Substitutions in a nanobody against a Colwellia ribosomal subunit interface protein

The target is the ribosomal subunit interface protein from Colwellia, possibly a single domain of it: MMVTTTFRHKTQDYQLKSYVNKIVENLTFYTDLINCIQVTFETDSCRKGNAKYGCHISIHLLGKKNIDIKVISNYARDAFDLAFNQLSNRLKNSVRHKKIADHS

The starting nanobody, numbered sequentially like the target: QVQLVESGGGLVQAGGSLRLSCAASGFDFPKVNIRWYRQAPGKEREWVAAIFFVFNSTYYADSVKGRFTISRDNAKNTVYLQMNSLKPEDTAVYYCNVLQEINSYSVSSYWGQGTQVTVSA

Structure prediction before any mutation:
Amino acid sequence: MMVTTTFRHKTQDYQLKSYVNKIVENLTFYTDLINCIQVTFETDSCRKGNAKYGCHISIHLLGKKNIDIKVISNYARDAFDLAFNQLSNRLKNSVRHKKIADHS
Amino acid sequence: QVQLVESGGGLVQAGGSLRLSCAASGFDFPKVNIRWYRQAPGKEREWVAAIFFVFNSTYYADSVKGRFTISRDNAKNTVYLQMNSLKPEDTAVYYCNVLQEINSYSVSSYWGQGTQVTVSA
């Protein structure tokens, strides 16, 4: 499984990248169908007032339709957490065979 | 009607243990992720641990991994942080944090008032 984390239009955030990698790698305990995961953070440089952070998680599954989740928040970690939560929930529904077949 | 109440903080000697509780109400508790943060005086608030409802997975900052354990009790709408082998650098106000989905593409966060943990040398 390959994991990439990209920061568009902002300085690299190594603590956030480390946080993302720790959380995303745990998915390998639940399925072998993941080919790659792409996590992209962006800010809306055109907005006034409080900054918004976007998190896009794209997961490429072997033999299944890919999943794309986009979330925004005032904080990048919050956007990631919700996006990961939605991804995990969709993944649990799509790939639960591993949990039943491989770990019971 | 949303409430987060931390408890269980106190003064403890280095090497000791404490268990923090975060009671959550006004949420669909089995479907929320809960995070613990801490903030020492003059420092930025830092993430400590998280429990995600999907797969009931737990995550820890490197500074606390192996010493702290997050768990939850859905019947009591409560998350716990068991802190063992405490060090003076663990001294901070500890906050729990819950994310609430506003809609399918946005989120709002809620914070408790915090509980003080003091670890003496």
């Amino acid at each position: 499984m390959m994991v990439t984390t990209t920061f568009r239009h902002k300085t690299q955030d190594y603590q956030l990248k480390s946080y993302v990698n720790k959380i995303v790698e745990n998915l390998t305990f639940y399925t072998d169908l993941i080919n790659c995961i792409q996590v992209t953070f962006e800010t809306d440089s055109c907005r006034k007032g409080n900054a918004k952070y976007g998190c896009h998680i794209s997961i490429h599954l072997l033999g299944k339709k890919n999943i794309d989740i986009k979330v925004i928040s005032n904080y990048a970690r919050d956007a990631f957490d919700l996006a990961f939560n939605q991804l995990s929930n969709r993944l649990k529904n799509s790939v639960r065979h591993k949990k039943i077949a491989d770990h019971s | 009607q949303v409430q987060l109440v931390e408890s269980g903080g106190g003064l403890v000697q280095a090497g000791g243990s404490l268990r923090l509780s975060c009671a959550a109400s006004g949420f669909d508790f089995p479907k929320v992720n809960i995070r613990w943060y801490r903030q020492a005086p003059g420092k930025e608030r830092e993430w400590v641990a998280a429990i995600f409802f999907v797969f009931n997975s737990t995550y820890y900052a490197d500074s606390v991994k192996g010493r702290f354990t997050i768990s939850r009790d859905n019947a009591k709408n409560t998350v716990y942080l068991q802190m063992n082998s405490l060090k003076p650098e663990d001294t901070a106000v500890y906050y729990c944090n819950v994310l609430q989905e506003i809609n399918s593409y946005s989120v709002s966060s809620y914070w408790g008032q915090g509980t003080q943990v003091t670890v003496s040398a």

All structures and binding effects described here come from computation rather than measurement.

The binder's Tyr59, in CDR2, rests against Lys22, Ile23 and Asn26 on a target helix and hydrogen-bonds to Asn26. What does Tyr59Lys do?

Prediction: Affinity falls steeply, and the candidate has no reliable bound structure. Lysine probably cannot replace a flat ring here, and its charge may repel the target's Lys22.

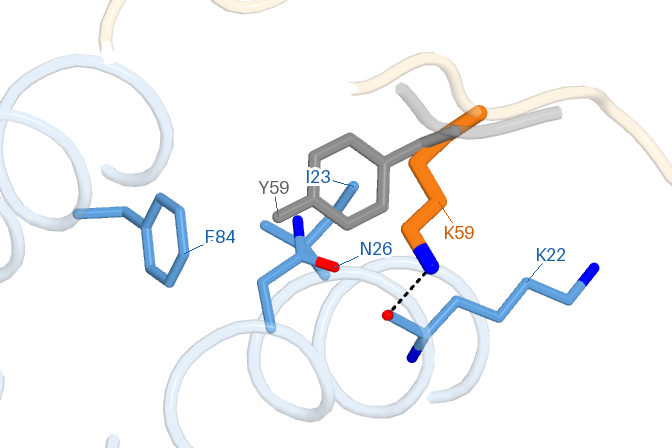
Tyr59Lys near Lys22, Ile23, Asn26 and Phe84, with the old side chain gray, the new one orange and target residues blue. Each close-up shows one of several predicted models, with close polar atoms joined by dashes; the text counts only contacts that most of the models share.

In CDR3, Ser104 hydrogen-bonds through its backbone to the target's Gln86. How does Ser104Lys compare?

Prediction: Binding is about the same, so the starting sequence remains the working design. The bond persists, presumably because it does not depend on the side chain.

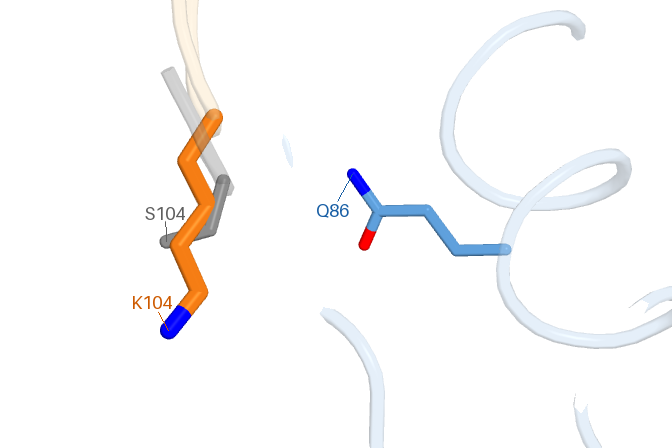
Ser104Lys beside the target's Gln86.

Phe52, in CDR2, nestles against the target's Ile23, Asp81 and Phe84, while Tyr59 lies on Lys22, Ile23 and Asn26. What if Phe52Tyr and Tyr59Ser come together?

Prediction: The pair greatly diminishes binding and leaves the docking uncertain. A hydroxyl at 52 may crowd a largely hydrophobic site, and serine at 59 gives up the ring, but their effects cannot be separated.

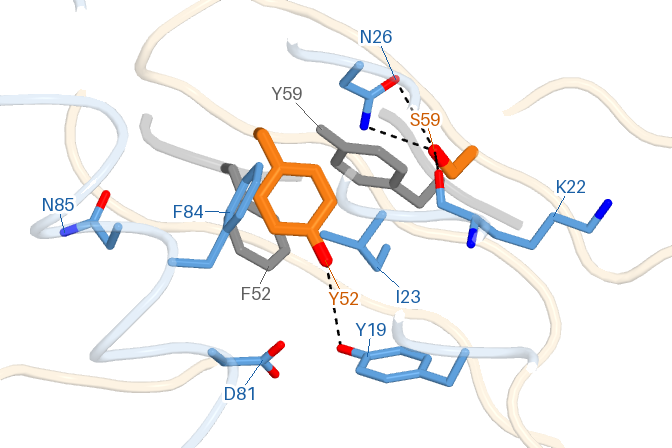
Phe52Tyr and Tyr59Ser among target residues including Lys22, Ile23, Asn26, Asp81 and Phe84.

Back in CDR3, Ser106 only grazes the target's Val71, Ile72 and Leu82, and Val107 presses on Asp78 and Leu82. What follows from Ser106Thr with Val107Ala?

Prediction: Affinity rises, and this becomes the working design. Thr106 stays peripheral, Ala107 keeps Leu82 but releases Asp78, and the binder's Leu99 now reaches Leu82. Less bulk at 107 may let the loop settle closer, although this candidate alone cannot assign the credit.

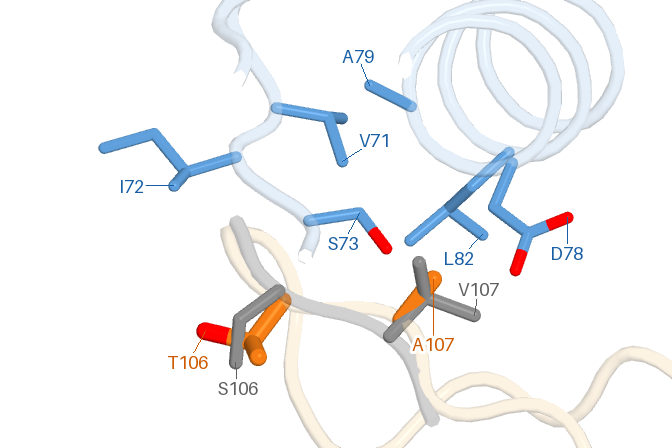
Val107Ala and Ser106Thr near target residues including Ile72, Ser73, Asp78 and Leu82.

Phe52 contacts the target's Ile23, Asp81 and Phe84, and CDR3's Ser109 hydrogen-bonds to Asp78. How does a candidate with Phe52Glu and Ser109Met fare?

Prediction: The loss is large, with no dependable binding mode. Glutamate would bring negative charge to a hydrophobic patch beside Asp81, and methionine lacks serine's hydroxyl. Either or both could be responsible.

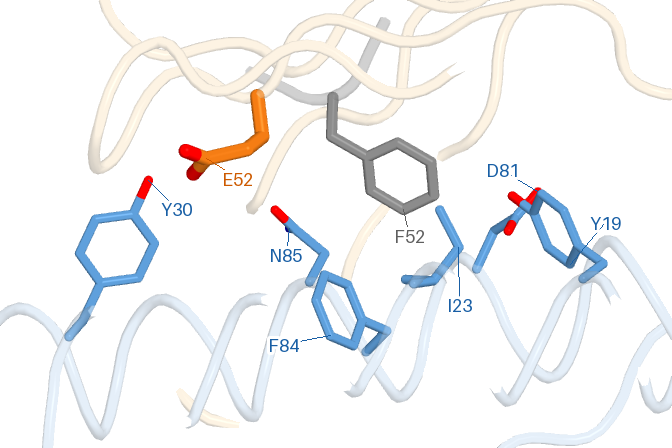
Phe52Glu among target residues including Ile23, Asp81 and Phe84.

Leu99, in CDR3, leans on the target's Asp78, Asp81 and Leu82. What is the effect of Leu99Pro?

Prediction: Binding hardly changes, and leucine stays. Proline still meets the aspartates but misses Leu82, suggesting that this particular contact is dispensable.

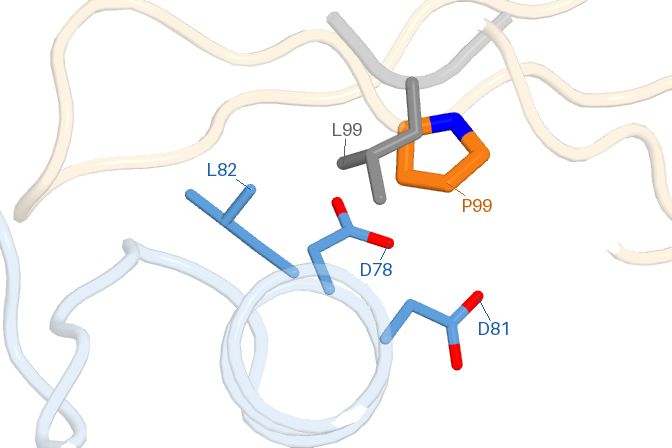
Leu99Pro facing the target's Asp78, Asp81 and Leu82.

In the working design, Tyr59 lies against the target's Ile23 and Asn26, with a hydrogen bond to the latter. What about Tyr59His?

Prediction: Histidine boosts binding and is carried forward. It touches the same residues without the hydrogen bond. Given the lysine result, a ring seems to matter more than that bond, though the contacts do not explain why the smaller ring does better.

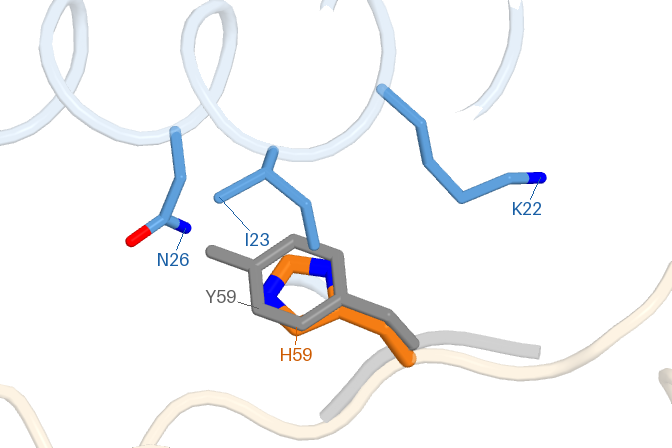
Tyr59His beside the target's Lys22, Ile23 and Asn26.

Phe53, in CDR2, sits against the target's Asn85. Where does Phe53Pro lead?

Prediction: It brings a gain and joins the working design. Proline keeps the Asn85 contact, while the binder's neighbouring Val54 loses its own contact with that residue. The contacts offer no clear reason, but proline restricts the backbone and may steady the loop in a suitable shape.

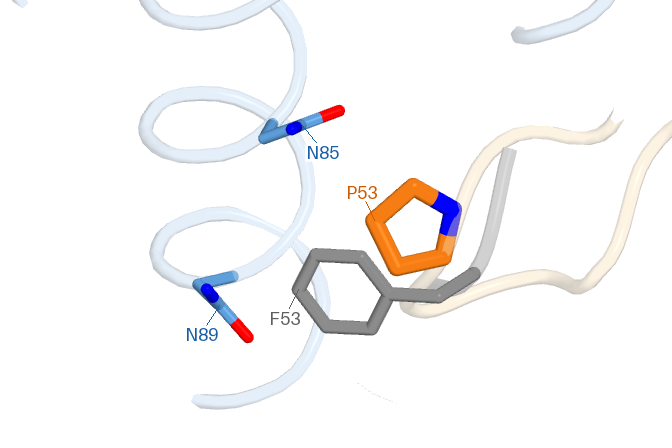
Phe53Pro near the target's Asn85 and Asn89.

CDR3's Tyr105 makes a backbone-to-backbone hydrogen bond with Ile72, on a target strand. What happens with Tyr105Arg?

Prediction: Affinity stays roughly level, and tyrosine is retained. Arginine makes the same bond, as expected for an interaction between main chains.

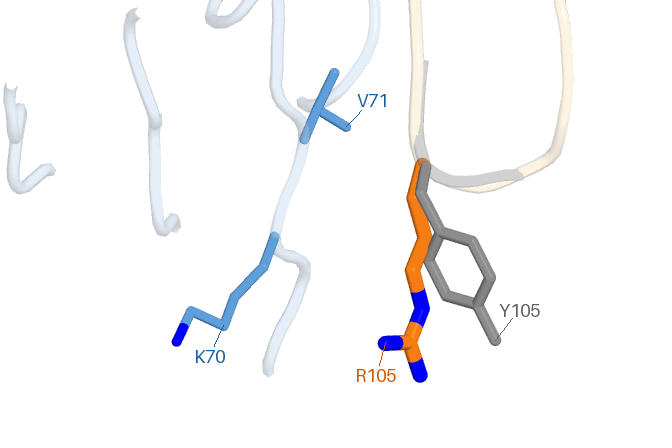
Tyr105Arg near the target's Lys70 and Val71.

Nearby, the binder's Asn103 just brushes the target's Leu82. What if Asn103Thr accompanies Tyr105Arg, at the position bonded to Ile72?

Prediction: There is no appreciable change, and neither is adopted. Thr103 remains marginal and Arg105 preserves the backbone bond, so these side chains appear to contribute little.

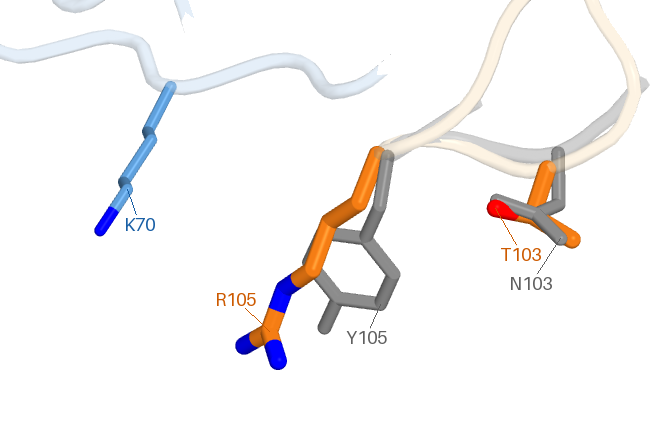
Tyr105Arg and Asn103Thr, with the target's Lys70.

Ser57, in CDR2, lightly touches the target's Asn26 and His103, while Tyr105 pairs with Ile72. How do Ser57Glu and Tyr105Leu perform together?

Prediction: They diminish binding and are set aside. Glu57 lies against Asn26 and Tyr30 and hydrogen-bonds to Tyr30, but the binder's His59 loses Asn26. Leu105 keeps the backbone bond. Glutamate may be displacing a useful neighbour, though leucine could share the blame. Added contacts need not mean a better design.

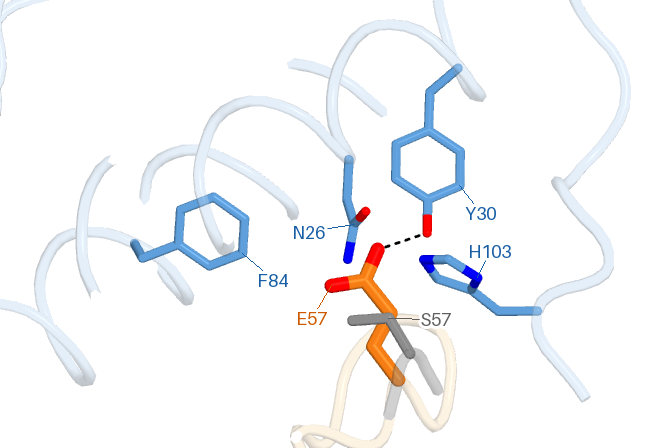
Ser57Glu near the target's Asn26, Tyr30, Phe84 and His103.

What does Asn103Thr do alone, at a position that only skims the target's Leu82?

Prediction: Binding is essentially unchanged, and asparagine stays. Threonine is just as peripheral, which fits its showing alongside Arg105.

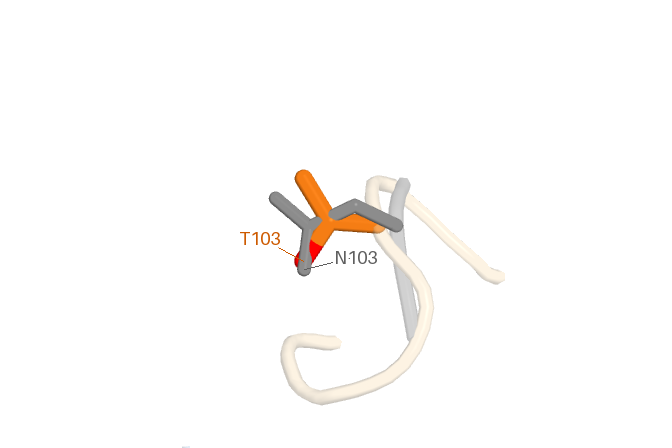
Asn103Thr, with no target residue close enough to be drawn.

By now Ala107 touches the target's Leu82, and its backbone hydrogen-bonds to Ser73 and to the backbone of Ile72. What comes of the reversal Ala107Val?

Prediction: Affinity falls, so alanine remains. Valine contacts Asp78 and Leu82, but the bonds to the strand disappear and Leu99 loses Leu82. The branched side chain probably holds the loop away from the strand. With Thr106 still present, this supports a role for alanine in the earlier gain.

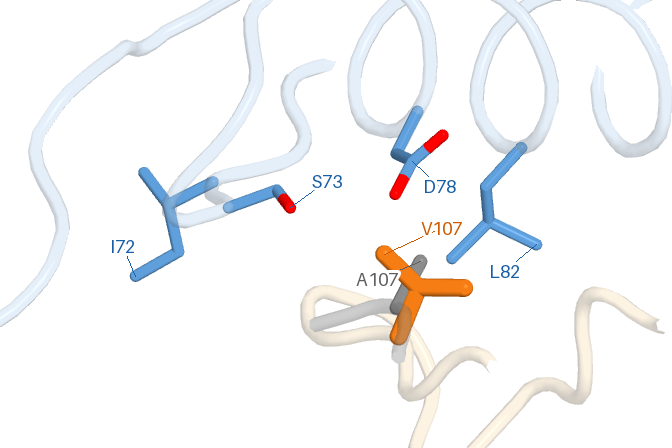
Ala107Val among the target's Ile72, Ser73, Asp78 and Leu82.

Arg35, at the end of CDR1, forms salt bridges with the target's Asp78 and Asp81. What is the outcome of Arg35Asp?

Prediction: A large loss follows, and no trustworthy complex emerges. The likely cause is charge reversal, which turns attraction to this acidic patch into repulsion.

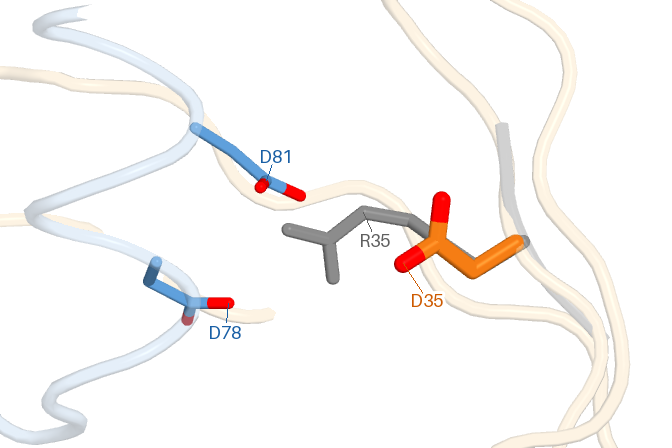
Arg35Asp laid onto the earlier design's pose, beside the target's Asp78 and Asp81.

CDR1's Asn33 hydrogen-bonds to the target's Asn85, and Ser57 makes faint contact with Asn26 and His103. What do Asn33Ser and Ser57Ala do together?

Prediction: Affinity drops sharply, and the candidate is discarded. Ser33 scarcely reaches Asn85 and Ala57 only grazes Asn26, although His59 gains a hydrogen bond to Asn26. Losing the Asn85 bond is a plausible cause, but neither substitution is tested alone.

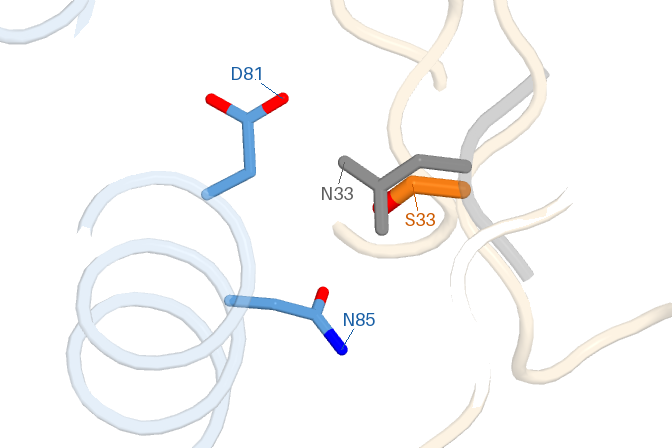
Asn33Ser near the target's Asp81 and Asn85.

CDR2's Phe55 rests on the target's Tyr30, Ser88 and Lys92, while Ala107 meets Ile72, Ser73 and Leu82. How does Phe55Leu with Ala107Val turn out?

Prediction: The result is a loss, and the working design stands. Leu55 keeps Tyr30 and Ser88 and adds a backbone hydrogen bond to Tyr30, but leaves Lys92. Val107 again forfeits the strand bonds, and Leu99 loses Leu82. Since valine alone is predicted to diminish binding, leucine's own effect is unclear.

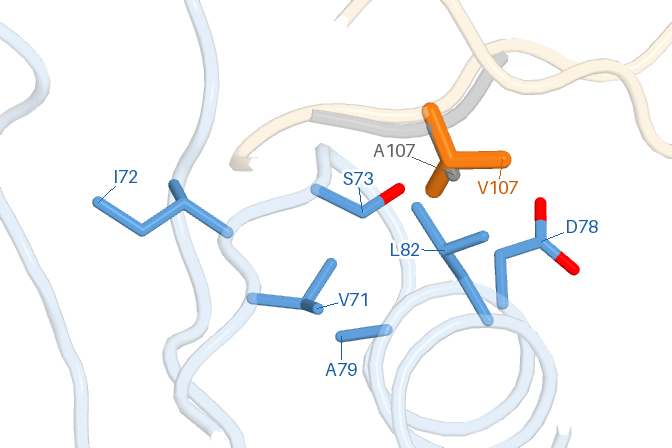
Ala107Val near target residues including Ile72, Ser73, Asp78 and Leu82.

The best design overall carries Phe53Pro, Tyr59His, Ser106Thr and Val107Ala. It has a confidently modelled interface and a large predicted gain over the start.

Its sequence is: QVQLVESGGGLVQAGGSLRLSCAASGFDFPKVNIRWYRQAPGKEREWVAAIFPVFNSTHYADSVKGRFTISRDNAKNTVYLQMNSLKPEDTAVYYCNVLQEINSYTASSYWGQGTQVTVSA

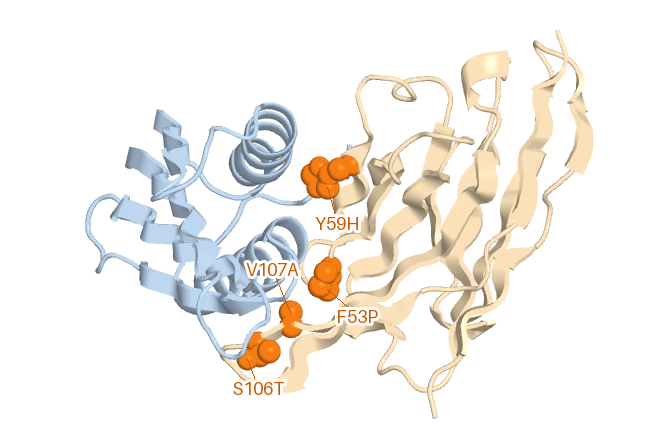
The whole final complex, with the target pale blue, the binder pale orange and side chains that differ from the start as orange spheres.

What, then, does this target want from a binder? The predictions favor a positive charge at 35, facing the target's Asp78 and Asp81. They favor histidine's compact ring at 59, against Ile23 and Asn26, proline at 53, and a small side chain at 107 that lets CDR3 bond to the strand at Ile72 and Ser73. On evidence from paired substitutions only, they also favor keeping hydrophobic Phe52 against Ile23 and Phe84, the amide of Asn33 for Asn85, and the hydroxyl of Ser109 for Asp78.

The binder's Val54 and Phe55 cover the helix around Ser88 and Lys92, while framework residues Trp47 and Asp62 meet Tyr19 and Lys22, though none is tested alone. Position 103 is peripheral, and 104 and 105 bond through their backbones, so these look tolerant, as does 99 toward proline. The predictions argue against an acid at 35, lysine at 59 and valine's bulk at 107 and, less certainly, against polar replacements at 52 or glutamate at 57.